What a patch of ClpX asks of an antibody

Our target today is ClpX, the ATP-binding subunit of the ATP-dependent Clp protease, from Bacteroidota, in a stretch that may be a single domain: MPVLTYLHPLDRKALRTILTEPKNALVKQYHKLFDLDGVKLKIEDEVLDYIVDTSIEYKLGARGLRSICEAIMVDAMYETPSQAKKSLVIKLDYAKKKIDKFTGILAASA

Our starting binder is an antibody Fv, a heavy and a light variable domain, each numbered straight through from its first residue: VH: QVQLVQSGAEVKKPGASVKVSCKASGYNLDDHLMHWVRQAPGQGLEWMGETFDGDSDITYNEKFKGKATMTRDTSTSTAYMELSSLRSEDTAVYYCTIPDTEDSGDSYWGQGTLVTVSS VL: DIVMTQTPLSLSVTPGQPASISCRSSQSLVVRRGDNMLEWYLQKPGQSPKLLIYKASNRISGVPDRFSGSGSGTDFTLKISRVEAEDVGVYYCFQDYGKPLTFGQGTKLEIK

Modelled complex:
Amino acid sequence: MPVLTYLHPLDRKALRTILTEPKNALVKQYHKLFDLDGVKLKIEDEVLDYIVDTSIEYKLGARGLRSICEAIMVDAMYETPSQAKKSLVIKLDYAKKKIDKFTGILAASA
Amino acid sequence: QVQLVQSGAEVKKPGASVKVSCKASGYNLDDHLMHWVRQAPGQGLEWMGETFDGDSDITYNEKFKGKATMTRDTSTSTAYMELSSLRSEDTAVYYCTIPDTEDSGDSYWGQGTLVTVSS
Amino acid sequence: DIVMTQTPLSLSVTPGQPASISCRSSQSLVVRRGDNMLEWYLQKPGQSPKLLIYKASNRISGVPDRFSGSGSGTDFTLKISRVEAEDVGVYYCFQDYGKPLTFGQGTKLEIK
């Protein structure tokens, strides 16, 4: 089974770095936003990988990272925390639901 | 049902160390904050620090930096707090607690571990 | 450090009568969303603390409705409309706004 659409390590690594490492990285921005509401945020590594892989698959590049993150995080911020919860972990199942909804809209618009 | 079970009472001499364990059942520690709280005999409650995301997100109350070391073993769902260079002032009941309450149920507290430091 | 000051430190109440405990913080406990990061705990004799109220006014499931929390910013109150024998213990306010997290000194509630 050849993988004709496999991800190039350098492109994937570059997008992953853009997502997490700069002072204004999207992940850092979301940690700060949740912290302002008294919530500790953790995004599982596999979610970060899925965000990057989605951007590559749909050819959105670095510009697409914000839109894909928003598909997850706007709802997460709105849904958090209805009770005494003080932390939130973004898991792959949740992220996939939100991202698949977003990419479904993109496919329908095309 | 979530349950936090702590290790038993300890009696130590000044200068020794102690490691208190807190085993969680019904919870995945990777997903939750845990606090450590102490209560000296006849005194109020004092927050010592918290852990989140294993060993990568730990915040100590400055008062206990260098005194307390908080760790987790997620494979056994057990948190640990080690107190070093014990002094008589370290005599207290030490609690672990998970502050997240699902479905408006009780916050989850261990039963407490009495550590007595006497010469 | 955010200092939490409780008054009174001791309270003796006839069963069936109301009780009121004040908690003041040295700075506002309001986060961006408007929540007050103030909790009330009860530690009954010989037991671990139990959470009664979160975000200043929300009762934990199973807490009787005779307990109510109110207040905002820096001034908070826990009220017990009709004190019962089972309410005996030490009440603590606790702030989860800023680190280090801090408790009030405690208020011991006794029955006359």

Every structure and every binding outcome I describe is a computer prediction, and none has been measured. Each mutant is compared with the running best, which at the outset is the starting antibody.

We begin with a mutant carrying two substitutions, heavy-chain D103→T and light-chain Y54→F. D103, in the third heavy-chain loop, has no steady contact with the target, while Y54, in the light-chain framework, rests against target A84. The binder bearing this pair is predicted to engage the target about as tightly as the running best does, so the running best stays. F54 still rests on A84 and T103 touches nothing steadily. The likely reason is that phenylalanine keeps the aromatic ring and gives up only a hydroxyl.

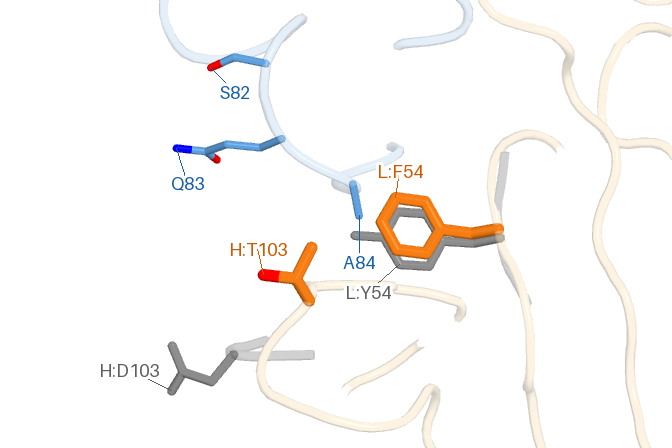
Light-chain Y54→F and heavy-chain D103→T, old side chains in gray and new ones in orange, near target S82, Q83 and A84 in blue. Dashes in these pictures mark polar contacts in a single prediction; the text counts only contacts that most of the models share.

Next come three heavy-chain substitutions: L33→P, F52→W and D103→N. L33, in the first loop, lies against target K40, K86 and S87. F52, in the second loop, covers K40, K42, S87 and V89. D103 is still without a steady partner. This variant is modelled as engaging the target far less strongly than the running best, which we keep. The new side chains have no reliable placement, so we can't list their contacts. Perhaps proline, with its rigid ring, cannot replace leucine's flexible greasy chain, but three changes came together and none can be singled out.

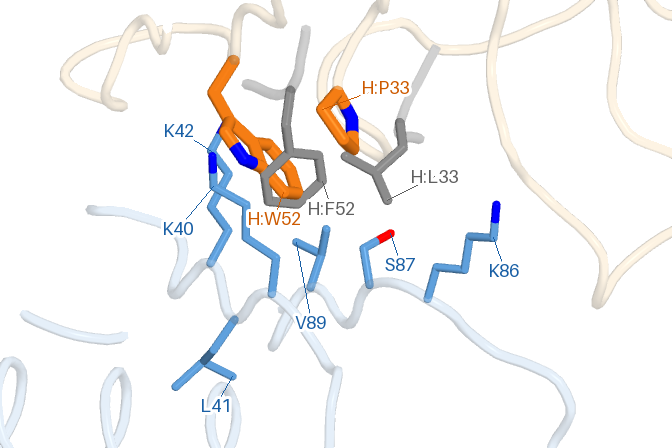
Heavy-chain L33→P and F52→W, with target K40, L41, K42, K86, S87 and V89.

Now two heavy-chain substitutions, H32→Y and D103→Y. H32, in the first loop, only grazes target S87, and D103 has no steady contact. In our computational screen, the pair is predicted to leave binding about unchanged, and the running best carries on. Neither tyrosine finds a lasting contact, which probably explains why so little changes.

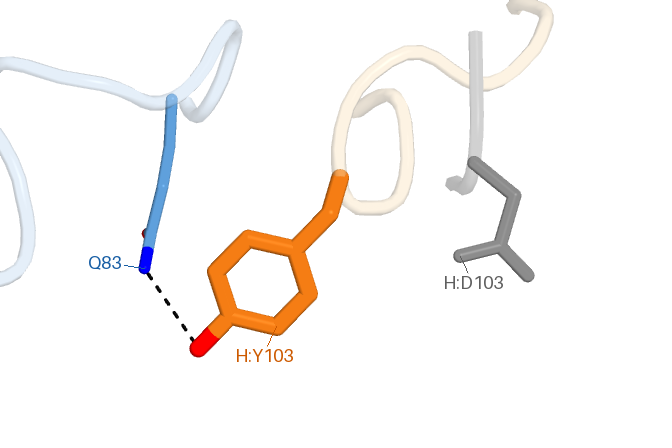
Heavy-chain D103→Y, with target Q83.

The following mutant combines heavy-chain L33→F and D53→E with light-chain K55→H. L33 has the greasy contacts we've met. D53, in the second heavy-chain loop, forms a salt bridge with target K42. K55, in the second light-chain loop, uses its side chain to hydrogen-bond the backbone of target Q83. The binder bearing all three is predicted to engage the target far less tightly than the running best does, and is set aside. No dependable pose emerges for the replacements. Phenylalanine is bulkier than leucine and may crowd position 33, though the other two changes could also contribute.

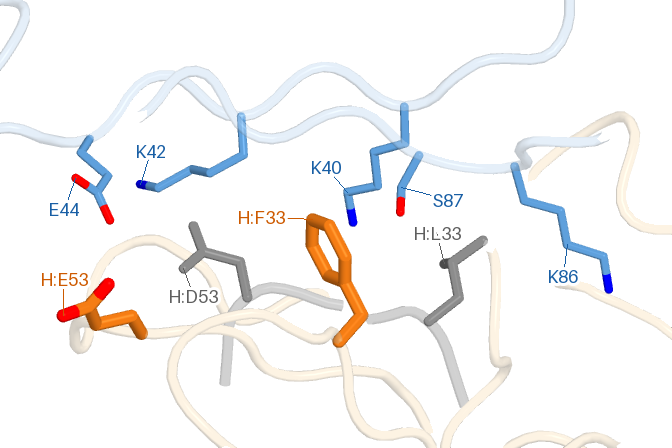
Heavy-chain L33→F and D53→E, with target K40, K42, E44, K86 and S87.

Here we have heavy-chain D100→G, light-chain Y54→L and light-chain D96→W. D100, in the third heavy-chain loop, lies against target K85 and hydrogen-bonds both S87 and the backbone of K86. Y54 rests on A84. D96, in the third light-chain loop, forms a salt bridge with K86. This variant is computed to engage the target less strongly than the running best, which is retained. The new contacts can't be read with confidence. Tryptophan is much larger than aspartate and uncharged, so it may suit the space beside K86 poorly.

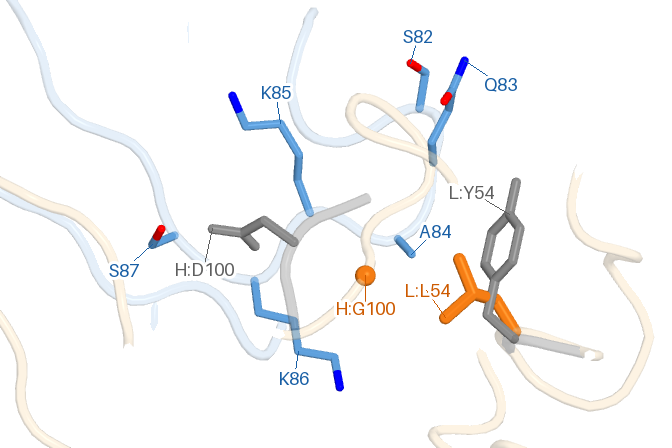
Heavy-chain D100→G and light-chain Y54→L, laid onto the earlier design's pose, with target S82, Q83, A84, K85, K86 and S87.

Consider heavy-chain H32→K with D57→T. H32 grazes target S87, while D57, in the second loop, touches K40 and forms a salt bridge with it. In our computational screen, this pair is predicted to weaken binding, so we don't carry it forward. T57 still touches K40, but the salt bridge is gone, K32 has no steady contact, and light-chain R32 loses its contacts with target L36. A likely reason is that threonine has no charge to offer the lysine.

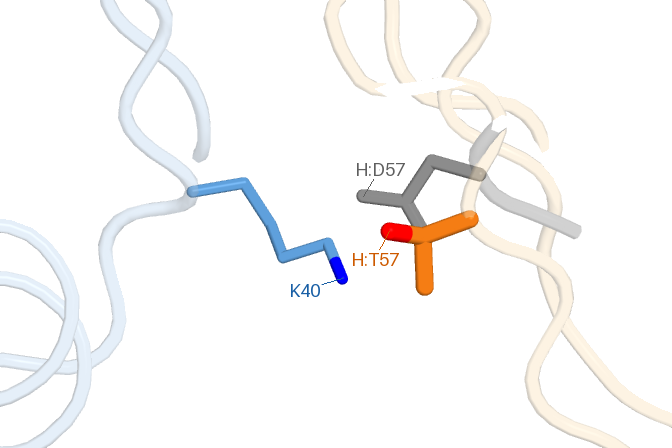
Heavy-chain D57→T, with target K40.

Position 57 returns with heavy-chain D57→S, alongside light-chain D96→S. The two aspartates form salt bridges with target K40 and K86 respectively. The binder bearing both serines is predicted to engage the target far less tightly than the running best does, and the running best holds. The serines can't be placed reliably. Losing two acid-to-lysine pairings at once is a plausible cause, but this mutant can't tell us which matters more.

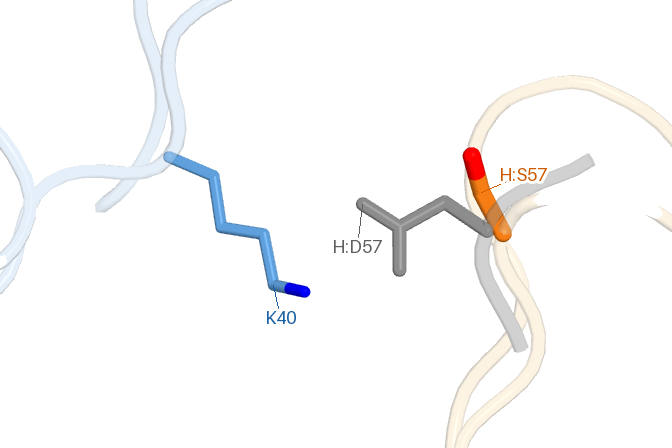
Heavy-chain D57→S, laid onto the earlier design's pose, with target K40.

Next, heavy-chain D53→L and light-chain R32→W. D53 pairs with target K42. R32, in the first light-chain loop, packs against L36 and shares a backbone-to-backbone hydrogen bond with it. This variant is modelled as engaging the target less strongly than the running best, which remains in place. Its new contacts are uncertain. Leucine offers K42 neither charge nor hydrogen bond, which may be part of the cost, while the share due to W32 is unknown.

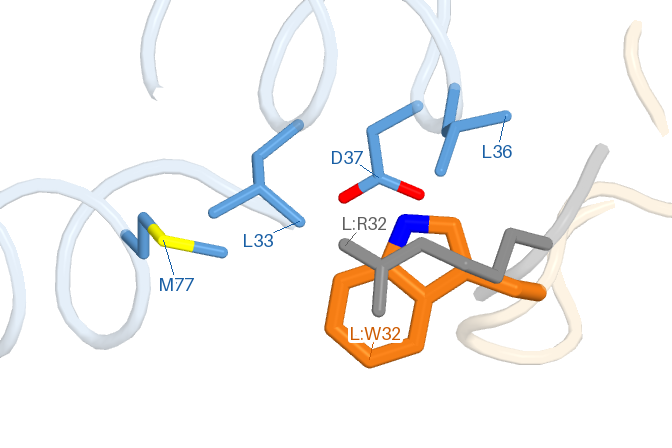
Light-chain R32→W, with target L33, L36, D37 and M77.

Another heavy-chain pair is L33→T and P99→T. L33 covers target K40, K86 and S87, and P99, in the third loop, also lies against K86. In our computational screen, the two threonines are predicted to weaken binding greatly, and they are dropped. Neither gets a trustworthy pose. Threonine is smaller and more polar than leucine, so it probably covers less of the surface at 33, although P99→T may share the blame.

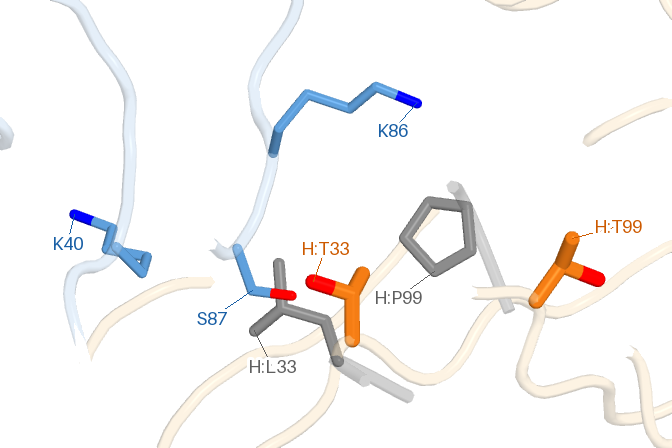
Heavy-chain L33→T and P99→T, with target K40, K86 and S87.

Now heavy-chain D100→T joins S104→R. D100 contacts target K85, K86 and S87, while S104, in the same loop, has no steady contact. The binder bearing both is predicted to engage the target less tightly than the running best does, so nothing is carried forward. T100 moves its contact to A84, and R104 only brushes that residue. Adding a positive charge close to a run of lysines may be unfavorable.

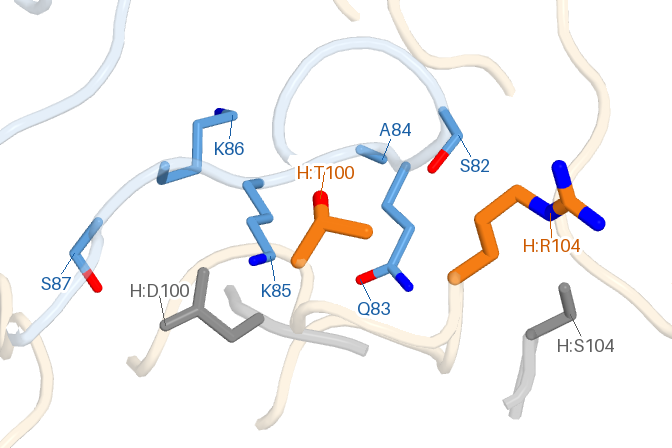
Heavy-chain D100→T and S104→R, with target S82, Q83, A84, K85, K86 and S87.

The same loop now takes three substitutions: D100→Y, D103→N and S104→N. D100 is the only one of the three original residues with steady target contacts. This variant is computed to engage the target far less strongly than the running best, and we leave it behind. The altered loop has no confident placement. Tyrosine's bulk at 100 is a possible reason, but the trio can't be untangled.

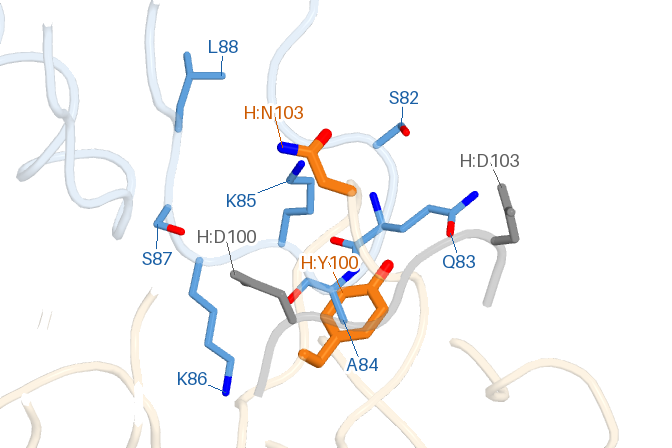
Heavy-chain D100→Y and D103→N, laid onto the earlier design's pose, with target S82, Q83, A84, K85, K86, S87 and L88.

Take heavy-chain H32→Y and E50→N with light-chain D96→E. H32 barely reaches target S87, E50 in the second loop forms a salt bridge with K40, and D96 forms one with K86. In our computational screen, the trio is predicted to weaken binding greatly, and the running best survives. The new contacts are unresolved. Asparagine cannot supply E50's charge to K40, which may explain some of the loss.

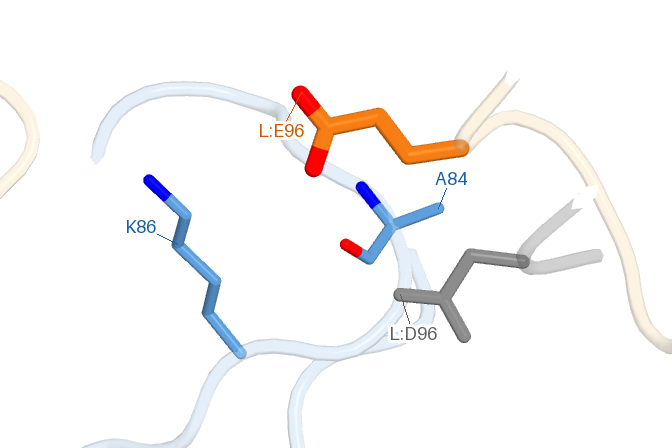
Light-chain D96→E, with target A84 and K86.

The next mutant has heavy-chain L33→Q and D53→L with light-chain F94→S. L33 and D53 have the contacts already described, and F94, in the third light-chain loop, merely grazes target K86. The binder bearing these three is predicted to engage the target far less tightly than the running best does, and it goes no further. Again the pose is unreliable. Glutamine is polar where leucine was greasy, a likely but unproven part of the problem.

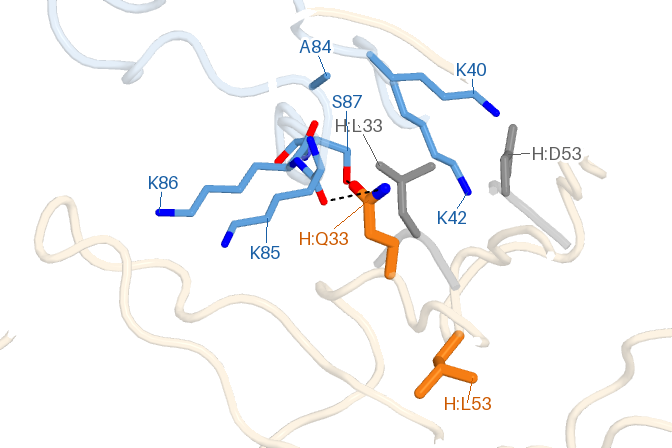
Heavy-chain L33→Q and D53→L, with target K40, K42, A84, K85, K86 and S87.

We turn to heavy-chain D53→Y with light-chain V31→I and D35→Y. D53 pairs with target K42, V31 in the first light-chain loop sits on D37, and D35 in that loop has no steady contact. This variant is modelled as engaging the target more strongly than the running best did, and it becomes the new running best. Y53 packs on K42, E44 and V89 and hydrogen-bonds E44. I31 stays on D37, and Y35 now covers P81 and S82. The tyrosines' broad aromatic rings probably help, though no single substitution can take the credit.

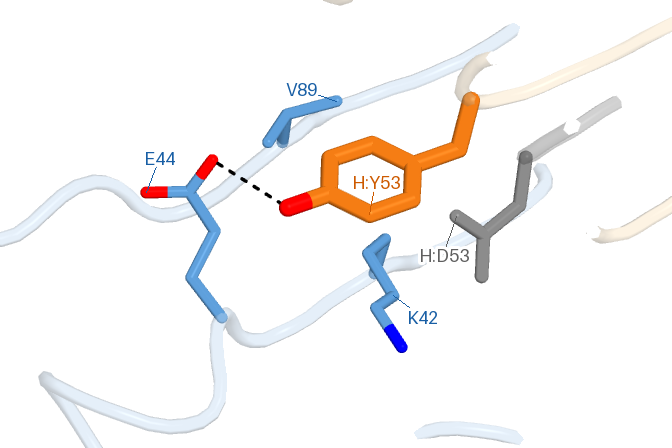
Heavy-chain D53→Y, with target K42, E44 and V89.

On that background come heavy-chain D100→T and light-chain M37→R. D100 contacts target K86 and S87, and M37, in the first light-chain loop, has no steady contact. In our computational screen, the pair is predicted to strengthen binding, and both substitutions are carried forward. T100 rests on A84, while the R37 side chain packs on G38 and hydrogen-bonds its backbone. That new polar contact from an idle position may help outweigh what D100 gives up.

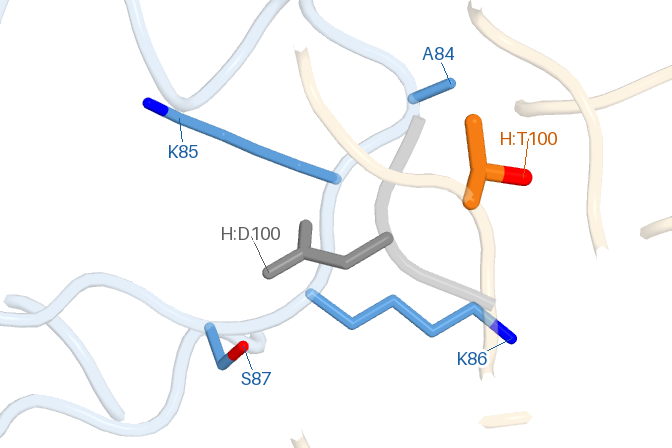
Heavy-chain D100→T, with target A84, K85, K86 and S87.

Now two light-chain substitutions, E39→Y and K99→I. E39, in the first loop, forms a salt bridge with target K86, and K99, in the third, sits marginally near K40. The binder bearing both is predicted to engage the target far less tightly than the running best does, so we keep the previous design. Y39 barely meets K86, and I99 has no steady contact. Tyrosine lacks the negative charge that E39 offers the lysine, a likely contributor.

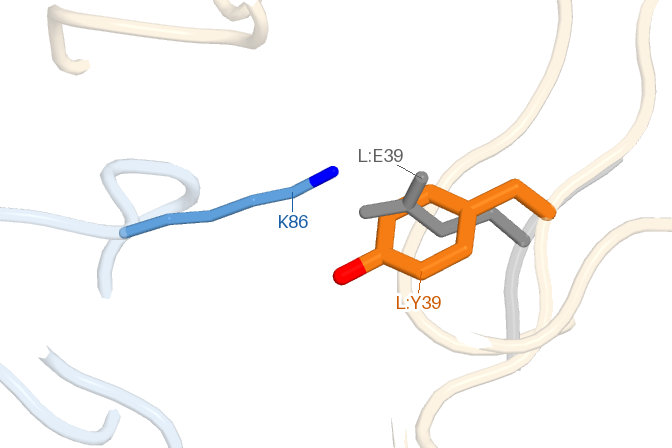
Light-chain E39→Y, with target K86.

Next, light-chain R37→Q and D96→S. R37 holds the backbone of target G38, and D96 forms a salt bridge with K86. This variant is computed to engage the target more strongly than the running best did, and it takes over as the running best. The Q37 side chain hydrogen-bonds the backbone of D37, and S96 hydrogen-bonds K86. Serine keeps a polar link there, and with E39 still paired to K86, the lost charge may be affordable.

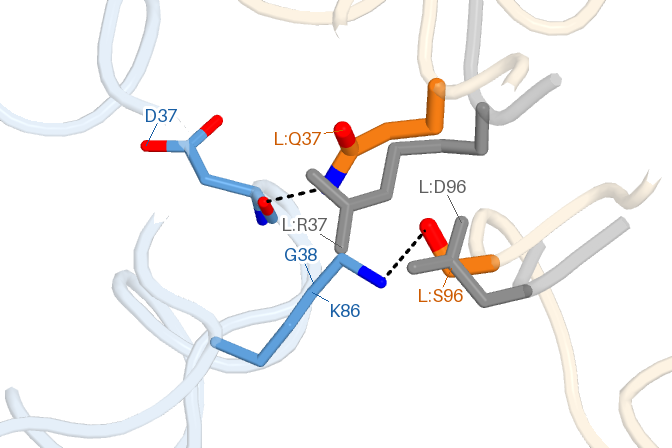
Light-chain R37→Q and D96→S, with target D37, G38 and K86.

That mutant is the overall best, predicted to bind far more strongly than the starting antibody, with moderate confidence in its interface: VH: QVQLVQSGAEVKKPGASVKVSCKASGYNLDDHLMHWVRQAPGQGLEWMGETFYGDSDITYNEKFKGKATMTRDTSTSTAYMELSSLRSEDTAVYYCTIPTTEDSGDSYWGQGTLVTVSS VL: DIVMTQTPLSLSVTPGQPASISCRSSQSLVIRRGYNQLEWYLQKPGQSPKLLIYKASNRISGVPDRFSGSGSGTDFTLKISRVEAEDVGVYYCFQSYGKPLTFGQGTKLEIK

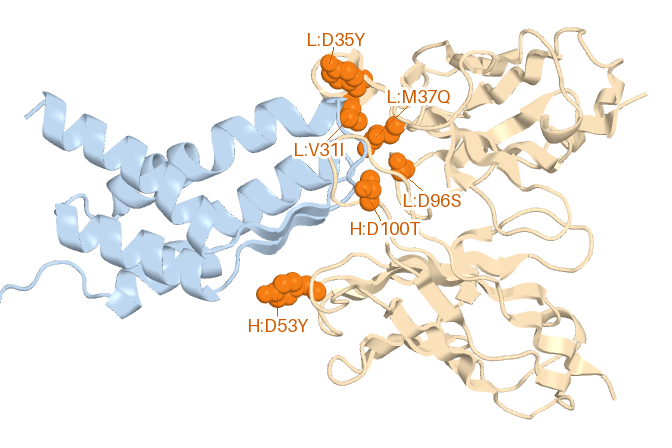
The whole final complex, target in pale blue and binder in pale orange, with the side chains that differ from the start shown as orange spheres.

So what does this patch want? The predictions favor a greasy residue of leucine's size at heavy-chain 33: proline, phenylalanine, threonine and glutamine all fared far worse there, though always with companions. They favor acids facing the lysines, with heavy-chain E50 and D57 on K40 and light-chain E39 on K86. Every mutant that removed one of these lost ground, again never alone.

Not every acid is essential. Heavy-chain 53 does well as tyrosine, reaching K42, E44 and V89, while leucine appeared only in weaker mutants. Light-chain 96 works as serine in the final setting, yet serine also appeared in a far weaker mutant alongside D57→S. Heavy-chain 100 accepts threonine in the final design, but not in the earlier mutant with S104→R, so context matters.

On the light chain, the favored choices are isoleucine at 31, tyrosine at 35 against P81 and S82, and a polar side chain at 37 that can reach the target's backbone. What the predictions advise against is disturbing L33, stripping charge opposite K40, or adding positive charge near the lysines without good reason.